The target was the HicB-like antitoxin of toxin-antitoxin system domain-containing protein from Secundilactobacillus, possibly a single domain of it.

Target sequence: MAQRLVYPAIFDPTVMINRVQITVPDVPGVKVMGTTNEQAAQKAAEAVGKELVKSNDELPVPSTPGELKTKPGQTVSFIVLDLDEYRK

Starting nanobody binder, numbered sequentially along the chain: QVQLVESGGGSVQAGGSLRLSCAASGRTSSLLFMAWFRQAPGKERENVAVITNIGDITYYAESVKGRFTISRDNAKNTVYLQMNSLKPEDTAVYYCAATSLFFAPLSNPSYYDYWGQGTQVTVSS

The two are predicted to dock like this:
């Protein structure tokens, strides 16, 4: 049975030329870099999934995107993942 | 393979309210995000609100926060935009959009695969 989760994420194209950094504030420790938004988002979903399967008890509650602080040049996106893909 | 049909547009005086509806049909089970965008004459299409199909998590553009509410009726595959305290600056064609992508940069319309034909909203002072 699929366990789908959604978290807001911050996309930052300003950290390095021709790259996008993604952080996921509700899942500390997730920071990834990709060459496109799609590649970076895929890496972020994987990092979130791997991090969350380590936790035994509770999943972080997703923030509302408006609660996130962003700097100029950063944007917010939603990222969906299937947590069951990362179990075992 | 998804069709989106908006309704509920019209004319209203400033301070008034309107409720837009977007009925989705076709292969809707793959959709992960639905959104409202708007485009005023001479301006670029801009995001107004987004709702997730998982958990009904919402996002609002700063210009509409507190005045507009996006919601879903899962049984009817319909998304709504309740627009209160309308201002002349809200005058635009409002578009329903949807995507099956697992991520959605909220402000970029190019990531939405499906679009309705739009419904006019006119707010007079």
């Amino acid at each position: 049975m699929a366990q789908r989760l959604v978290y807001p994420a911050i996309f930052d194209p300003t950290v390095m030329i021709n790259r996008v950094q993604i952080t996921v504030p509700d899942v500390p420790g997730v920071k990834v870099m990709g060459t496109t938004n799609e590649q970076a988002a895929q890496k972020a979903a994987e990092a979130v999934g791997k991090e969350l399967v380590k936790s035994n008890d509770e999943l972080p509650v997703p923030s509302t995107p408006g609660e996130l602080k962003t700097k100029p040049g950063q944007t917010v996106s939603f990222i969906v993942l299937d947590l069951d893909e990362y179990r075992k | 393979q998804v069709q989106l049909v908006e309704s509920g547009g019209g004319s209203v005086q400033a301070g008034g309210s309107l409720r837009l509806s977007c009925a989705a049909s076709g292969r809707t089970s793959s959709l992960l995000f639905m959104a409202w965008f708007r485009q005023a004459p001479g301006k670029e299409r801009e995001n107004v609100a987004v709702i997730t199909n998982i958990g009904d998590i919402t996002y609002y553009a700063e210009s509409v926060k507190g005045r507009f509410t996006i919601s879903r009726d899962n049984a009817k595959n319909t998304v709504y935009l309740q627009m209160n305290s309308l201002k002349p600056e809200d005058t635009a064609v409002y578009y329903c959009a949807a995507t099956s992508l697992f991520f959605a940069p909220l402000s970029n319309p190019s990531y939405y695969d499906y679009w309705g034909q739009g419904t006019q909203v006119t707010v007079s002072s």

All structures and binding outcomes below were computed, and none was measured.

## Trial 1

The binder received V to R at position 50, T to G at 52, I to W at 57 and F to V at 102. In CDR2, V50, T52 and I57 all touched target F78, and I57 also reached target V6 and P62. In CDR3, F102 contacted target A41, Q42 and I79 and shared a backbone hydrogen bond with target V80.

Against the starting design, the variant likely lost by a wide margin on binding. It could not be placed reliably. Added charge and bulk may have disrupted the nonpolar cluster around target F78.

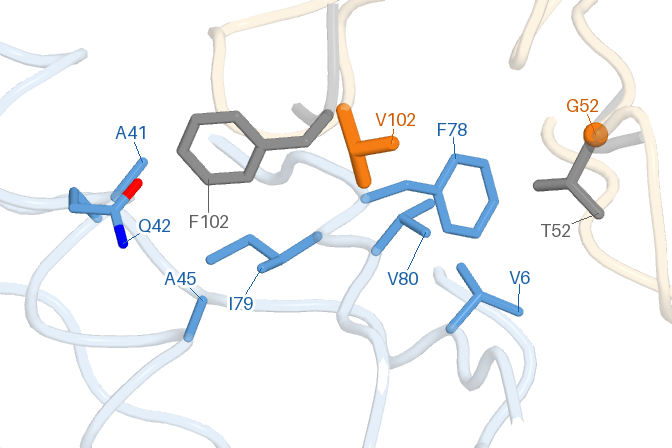
F to V at 102 and T to G at 52, overlaid on the earlier pose near target V6, A41 and F78, with old side chains gray, new ones orange and target residues blue. These views use one predicted model apiece and draw its polar contacts as dashes; the text goes by what most predictions agree on, which may be fewer bonds.

## Trial 2

The mutations were L to R at position 32 (CDR1) and L to P at 106 (CDR3). L32 touched target V80, while L106 contacted target P65, V76 and F78 and hydrogen-bonded to V76 through the backbone.

The predicted verdict was a severely impaired binder, with no dependable pose. Proline lacks an amide hydrogen and may have broken the backbone pairing, while arginine brought charge to a nonpolar contact.

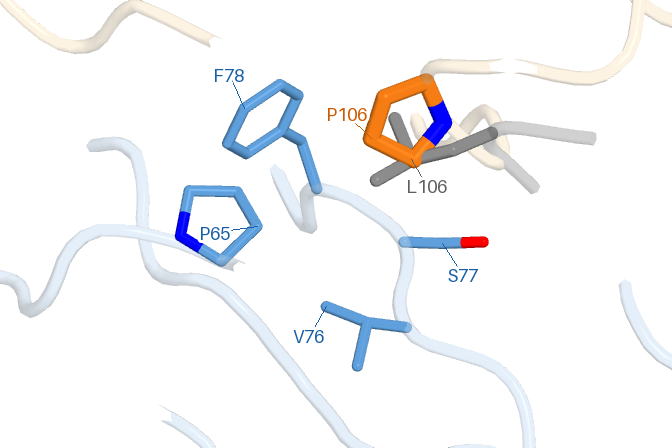
L to P at 106, with target P65, V76, S77 and F78.

## Trial 3

This trial combined I to L at position 57 with A to V at 104 (CDR3). I57 lay against target V6, P62 and F78, and the backbone of A104 hydrogen-bonded to target S77 and F78.

As a result, predicted affinity increased, and the variant became the running best. Both new residues kept the same contacts. Binder L106 gained target S77, and binder I54 lost target V6. These shifts did not clearly explain the gain, although valine's preference for extended backbone may have helped CDR3 pair with the target strand.

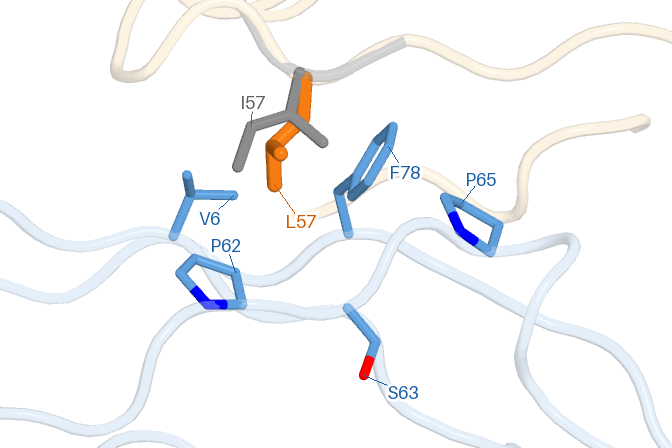
I to L at 57, with target V6, P62, P65 and F78.

## Trial 4

The binder received T to N at position 52 and F to Y at 103 (CDR3). T52 touched target F78, and F103 sat among target F11, N37, E38, A41 and I79.

Against the running best, the pair likely lost heavily on binding. No trustworthy complex emerged. Both mutations added polarity, and the tyrosine hydroxyl may have fitted poorly between the target's helix and strands.

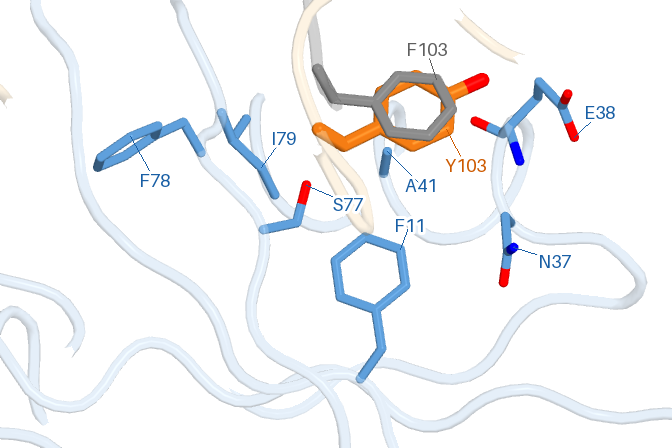
F to Y at 103, overlaid on the earlier pose with target F11, N37, A41 and I79.

## Trial 5

The mutations were I to E at position 54 (CDR2), L to V at 57, F to V at 102 and L to H at 106. I54 touched target R4, L57 touched target V6, P62 and F78, F102 reached target A41, Q42, I79 and V80, and L106 covered target P65 and V76 to F78.

The computed verdict was a much poorer binder, and its placement was uncertain. Any attraction between glutamate and target R4 apparently failed to offset the other changes, such as polar histidine on a largely nonpolar surface.

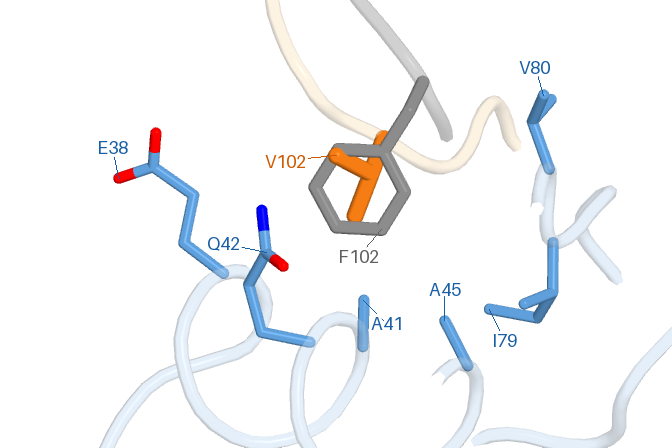
F to V at 102, with target A41, Q42, I79 and V80.

## Trial 6

This variant carried L to M at position 57, F to P at 102, F to Y at 103 and P to L at 105 (CDR3). L57 touched target V6, P62 and F78. F102 and F103 both contacted target A41 and I79, and P105 only grazed target V76 and S77.

With these mutations, predicted affinity fell sharply. M57 kept its contacts and L105 reached target F11 and T75, but P102 retained only its backbone bond to target V80, and Y103 lost target F11 and I79. Binder V104 and V106's predecessor in sequence were not directly paired in the same way afterward: the backbone bonds from binder V104 to target F78 and from binder L106 to target V76 both disappeared, suggesting that CDR3 had loosened from the strand.

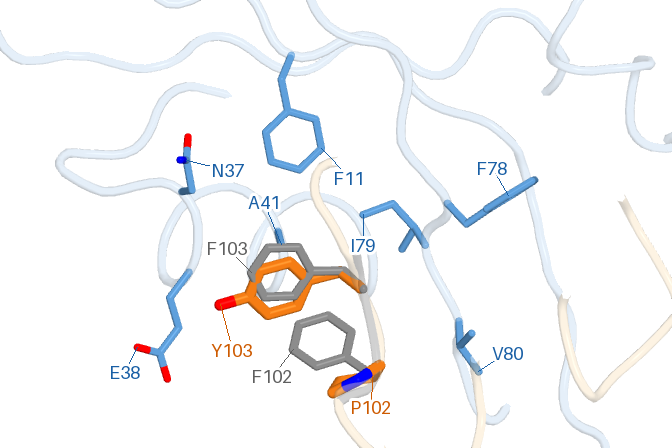
F to Y at 103 and F to P at 102, with target F11, A41, I79 and V80.

## Trial 7

Here F to G at position 102 accompanied P to L at 105. F102 lay against target A41, Q42 and I79, whereas P105 brushed target V76 and S77.

Against the running best, the pair likely lost on binding. G102 kept only the backbone bond to target V80, L105 touched target F11, and binder I54 regained target V6. Binder L106 lost target P65, and the backbone bonds to target V76 and F78 again disappeared. Proline at 105 may have held the loop in shape, although both trials that introduced leucine there also changed position 102.

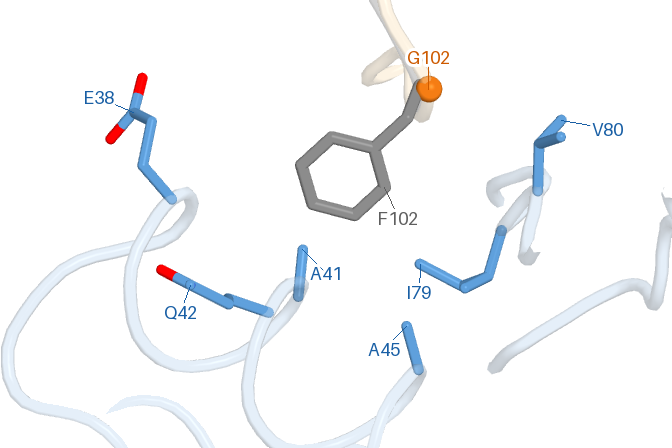
F to G at 102, with target A41, Q42, I79 and V80.

## Trial 8

The binder received I to V at position 54, F to G at 102, F to Y at 103 and V to G at 104. I54 touched target R4, both phenylalanines contacted target A41 and I79, and the V104 backbone bonded to target S77 and F78.

The predicted verdict was a greatly weakened binder without a reliable pose. The glycines may have left CDR3 too flexible to pair with the target strand.

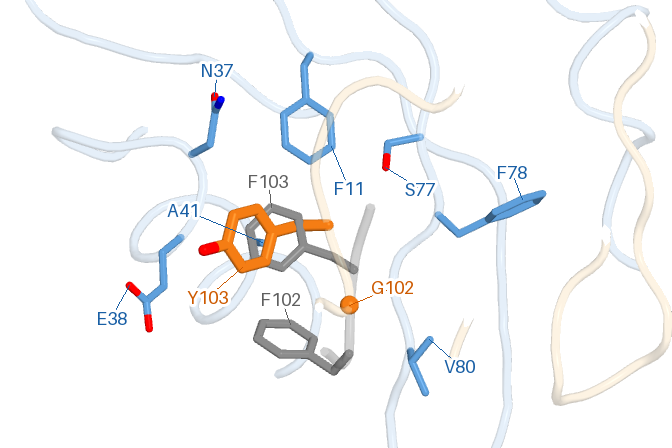
F to Y at 103 and F to G at 102, with target F11, N37, A41 and V80.

## Trial 9

The mutations were T to V at position 52, L to F at 57, F to A at 103 and L to I at 106. T52, L57 and L106 all converged on target F78, while F103 occupied the site lined by target F11, A41 and I79.

Expected affinity dropped steeply, and the binding mode was unresolved. Alanine probably left the site at 103 underfilled, and phenylalanine at 57 may have crowded its neighbors.

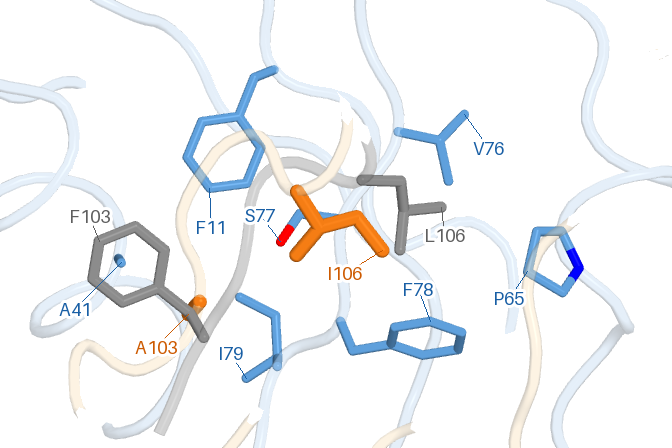
F to A at 103 and L to I at 106, with target F11, A41, V76 and F78.

## Trial 10

This trial combined L to Y at position 32, L to I at 57, V to I at 104 and L to Y at 106. L32 touched target V80, L57 touched target V6, P62 and F78, and V104 and L106 paired with the target strand at F78 and V76.

Against the running best, the variant likely lost badly on binding. It could not be docked convincingly. Isoleucine at 57 had been accommodated at the start, so the larger side chains elsewhere were likelier causes.

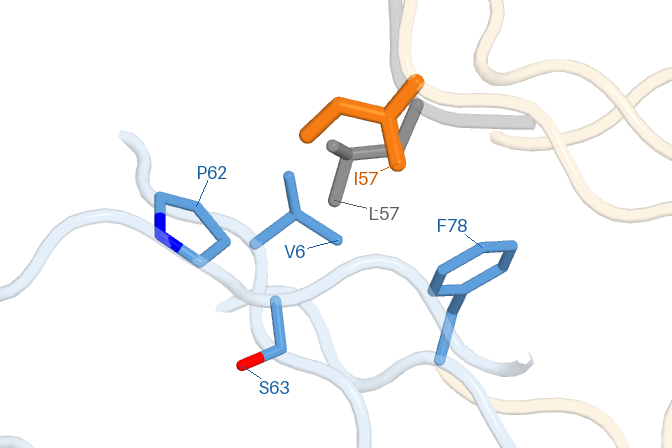
L to I at 57, overlaid on the earlier pose with target V6, P62, S63 and F78.

## Trial 11

The binder received T to A at position 52, F to V at 102, F to L at 103 and L to V at 106. T52 touched target F78, and F102 touched target A41, Q42 and I79. F103 contacted target F11, N37, E38, A41 and I79, and L106 covered target P65 and V76 to F78.

The predicted verdict was an improved binder, which became the running best with all these mutations. L103 kept target F11, N37, A41 and I79, added I22 and A40, and formed a backbone hydrogen bond to N37, replacing the one from binder Y111. V102 now rested on target V80, V106 gave up target P65, and both kept their backbone pairing. A52 shifted to target V6, which binder F33 and I54 also reached. Binder L57 gained target Y7, while binder Y59 lost target F78.

Smaller aliphatic side chains may have let the binder settle closer, with leucine entering further between helix and strands, but no mutation was isolated. Valine at 102 had also appeared in trials 1 and 5, so those losses probably reflected its companions.

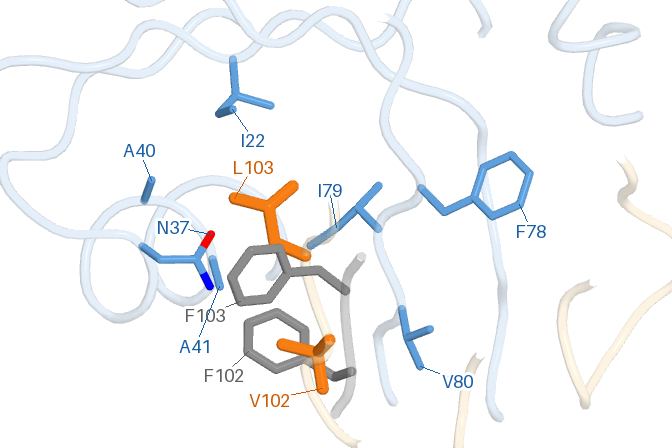
F to L at 103 and F to V at 102, with target I22, N37, A40, I79 and V80.

## Trial 12

The CDR2 mutations were T to V at position 58 and Y to Q at 59. T58 skimmed target P65 and F78, while Y59 lay against target P65, G66 and V76.

As a result, modelled affinity decreased greatly, and no credible pose was found. Aromatic rings stack well on proline, so losing the tyrosine was the more plausible cause.

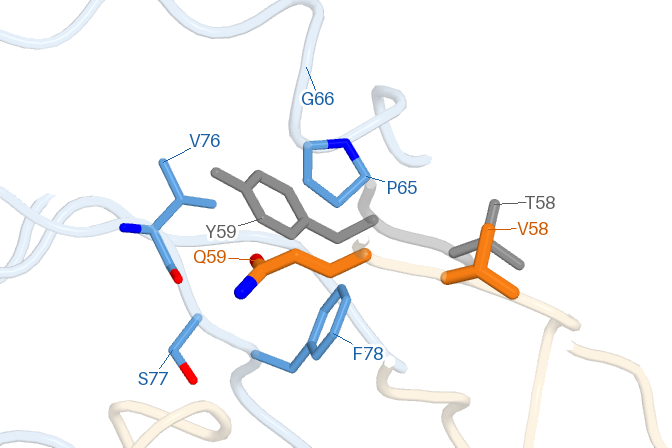
Y to Q at 59 and T to V at 58, with target P65, G66, V76 and F78.

## Trial 13

This variant carried L to F at position 32, F to A at 33 (CDR1), V to T at 102 and Y to N at 111 (CDR3). L32 and V102 touched target V80, F33 spanned target V6, F78 and V80, and Y111 touched target N37.

Against the running best, it likely lost heavily on binding. Its orientation was indeterminate. Removing the F33 ring may have opened a gap over the target's nonpolar strand surface.

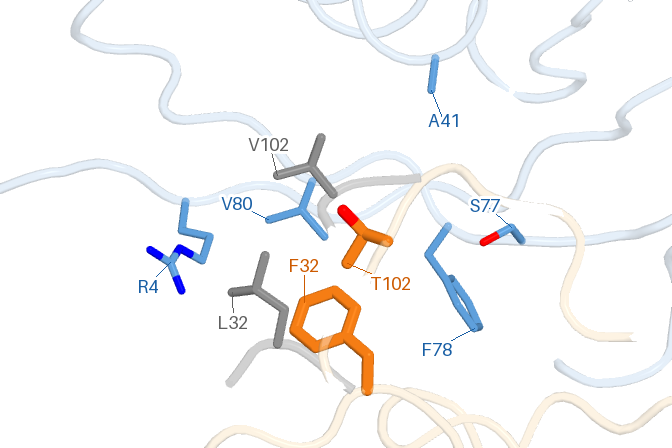
V to T at 102 and L to F at 32, with target R4, A41, F78 and V80.

## Trial 14

The mutations were L to F at position 32, F to W at 33, A to K at 52 and L to A at 103. L32 and F33 touched target V80, F33 and A52 touched target V6, and L103 reached target F11, I22 and I79.

The computed verdict was a strongly impaired binder that could not be positioned reliably. Larger residues, one of them charged, may have crowded target V6 and V80 while alanine vacated the site at 103.

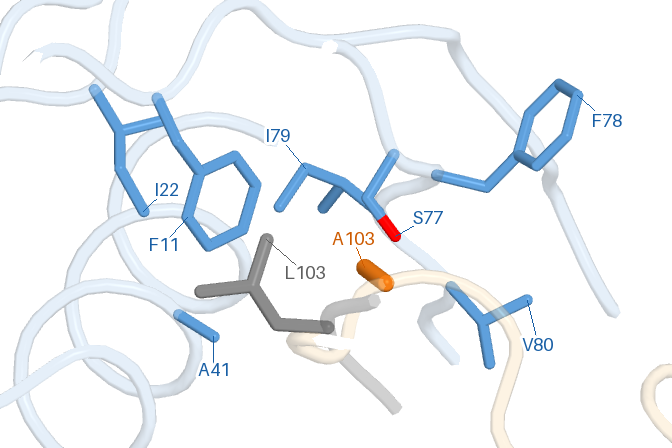
L to A at 103, with target F11, I22, A41 and I79.

## Trial 15

CDR3 received L to Y at position 103, V to A at 104, P to D at 105 and V to L at 106. L103 and P105 both touched target F11, while V104 and V106 formed backbone bonds with target F78 and V76.

Predicted affinity fell substantially, and the complex was poorly defined. Alanine at 104 and leucine at 106 restored starting residues, which pointed suspicion at polar tyrosine and charged aspartate near target F11.

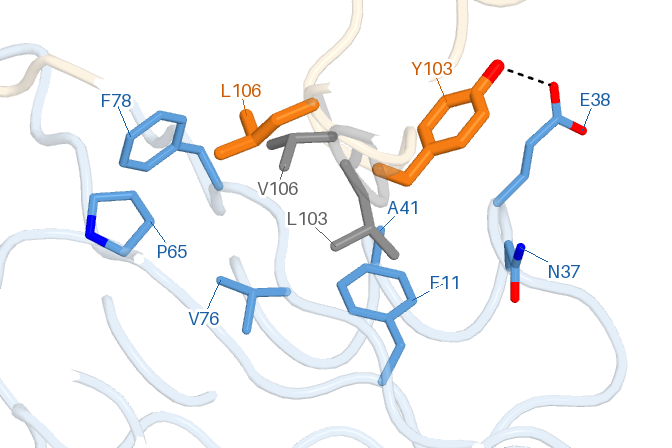
L to Y at 103 and V to L at 106, with target F11, N37, V76 and F78.

## Trial 16

The binder received L to N at position 32, F to L at 33, L to Y at 103 and V to L at 106. L32 touched target V80, F33 and V106 touched target F78, and L103 sat among target F11, I22, A40 and I79.

Against the running best, the variant likely lost by a large margin on binding. No dependable arrangement emerged. Reduced nonpolar cover from CDR1 may have compounded a poor fit of tyrosine at 103.

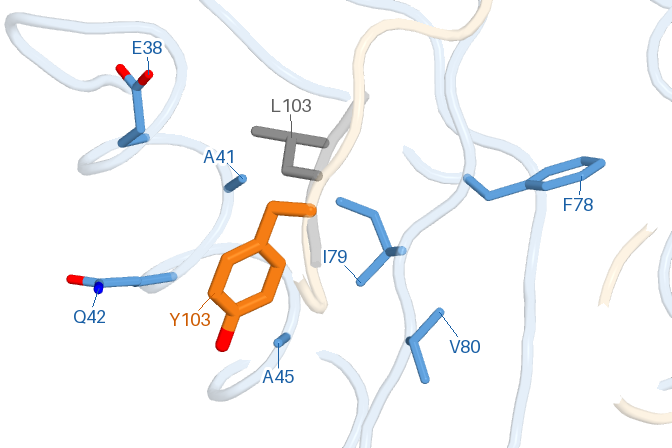
L to Y at 103, with target E38, A41, Q42 and I79.

## Trial 17

The mutations were F to W at position 33, I to G at 54, Y to F at 59 and Y to R at 111. F33 and I54 both touched target V6 and V80, Y59 touched target P65, G66 and V76, and Y111 touched target N37.

The predicted verdict was a far weaker binder, with no reliable placement. Phenylalanine preserved the ring at 59, so tryptophan's bulk, the missing side chain at 54 or the new charge seemed likelier causes.

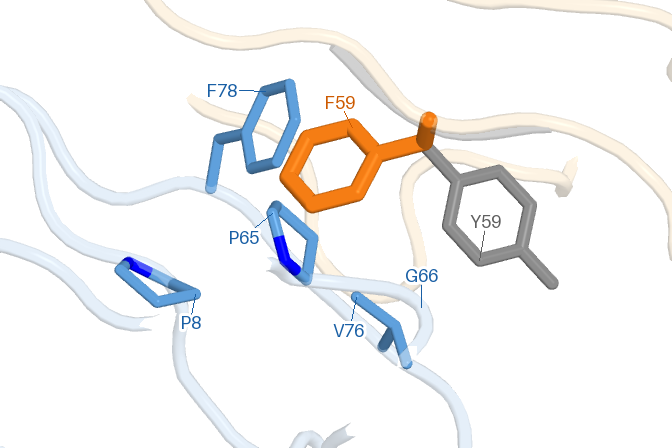
Y to F at 59, overlaid on the earlier pose with target P8, P65, G66 and V76.

## Trial 18

This trial combined V to N at position 50, L to R at 103, P to N at 105 and S to H at 107 (CDR3). V50 touched target F78, L103 and P105 touched target F11, and S107 only brushed target T75.

Expected affinity decreased sharply, and the pose was uncertain. Polar and charged groups replaced nonpolar contacts, and arginine at 103 would probably have been costly to bury.

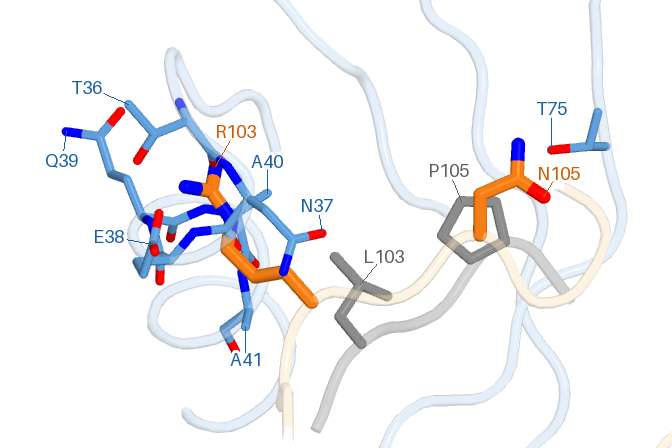
L to R at 103 and P to N at 105, overlaid on the earlier pose with target N37, E38, A41 and T75.

## Final design and target preferences

The overall best was the trial 11 design, which also retained L57 and V104 from trial 3. It was predicted to bind far better than the start, with a confidently modelled interface.

Final sequence: QVQLVESGGGSVQAGGSLRLSCAASGRTSSLLFMAWFRQAPGKERENVAVIANIGDLTYYAESVKGRFTISRDNAKNTVYLQMNSLKPEDTAVYYCAATSLVLVPVSNPSYYDYWGQGTQVTVSS

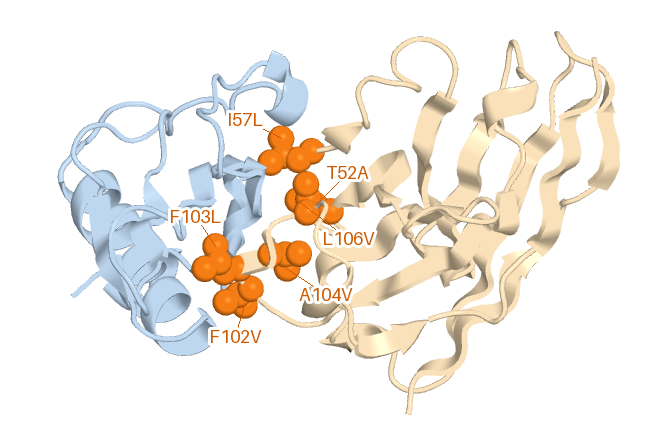
The final complex, with the target pale blue, the binder pale orange and side chains that differ from the start as orange spheres.

The predictions favored a CDR3 running along the target strand, with binder V102, V104 and V106 forming backbone bonds to target V80, F78 and V76, and proline retained at 105. At binder position 103 they favored leucine, a medium-sized nonpolar residue, in the pocket formed by target F11, I22, A40, A41 and I79.

They also favored nonpolar cover of target V6, F78 and V80 by binder L32, F33, V50, a small A52, I54 and L57. At the edges, binder Y59 supplied a ring against target P65, binder Y111 touched target N37, and framework residue K65 of the binder hydrogen-bonded to the backbone of target G66.

Because mutations always came in groups, the cautions remained inferences. The predictions disfavored tyrosine, alanine or arginine at binder position 103, glycine or proline at the strand-pairing positions, and charged, polar or bulkier replacements over the target's nonpolar strand surface.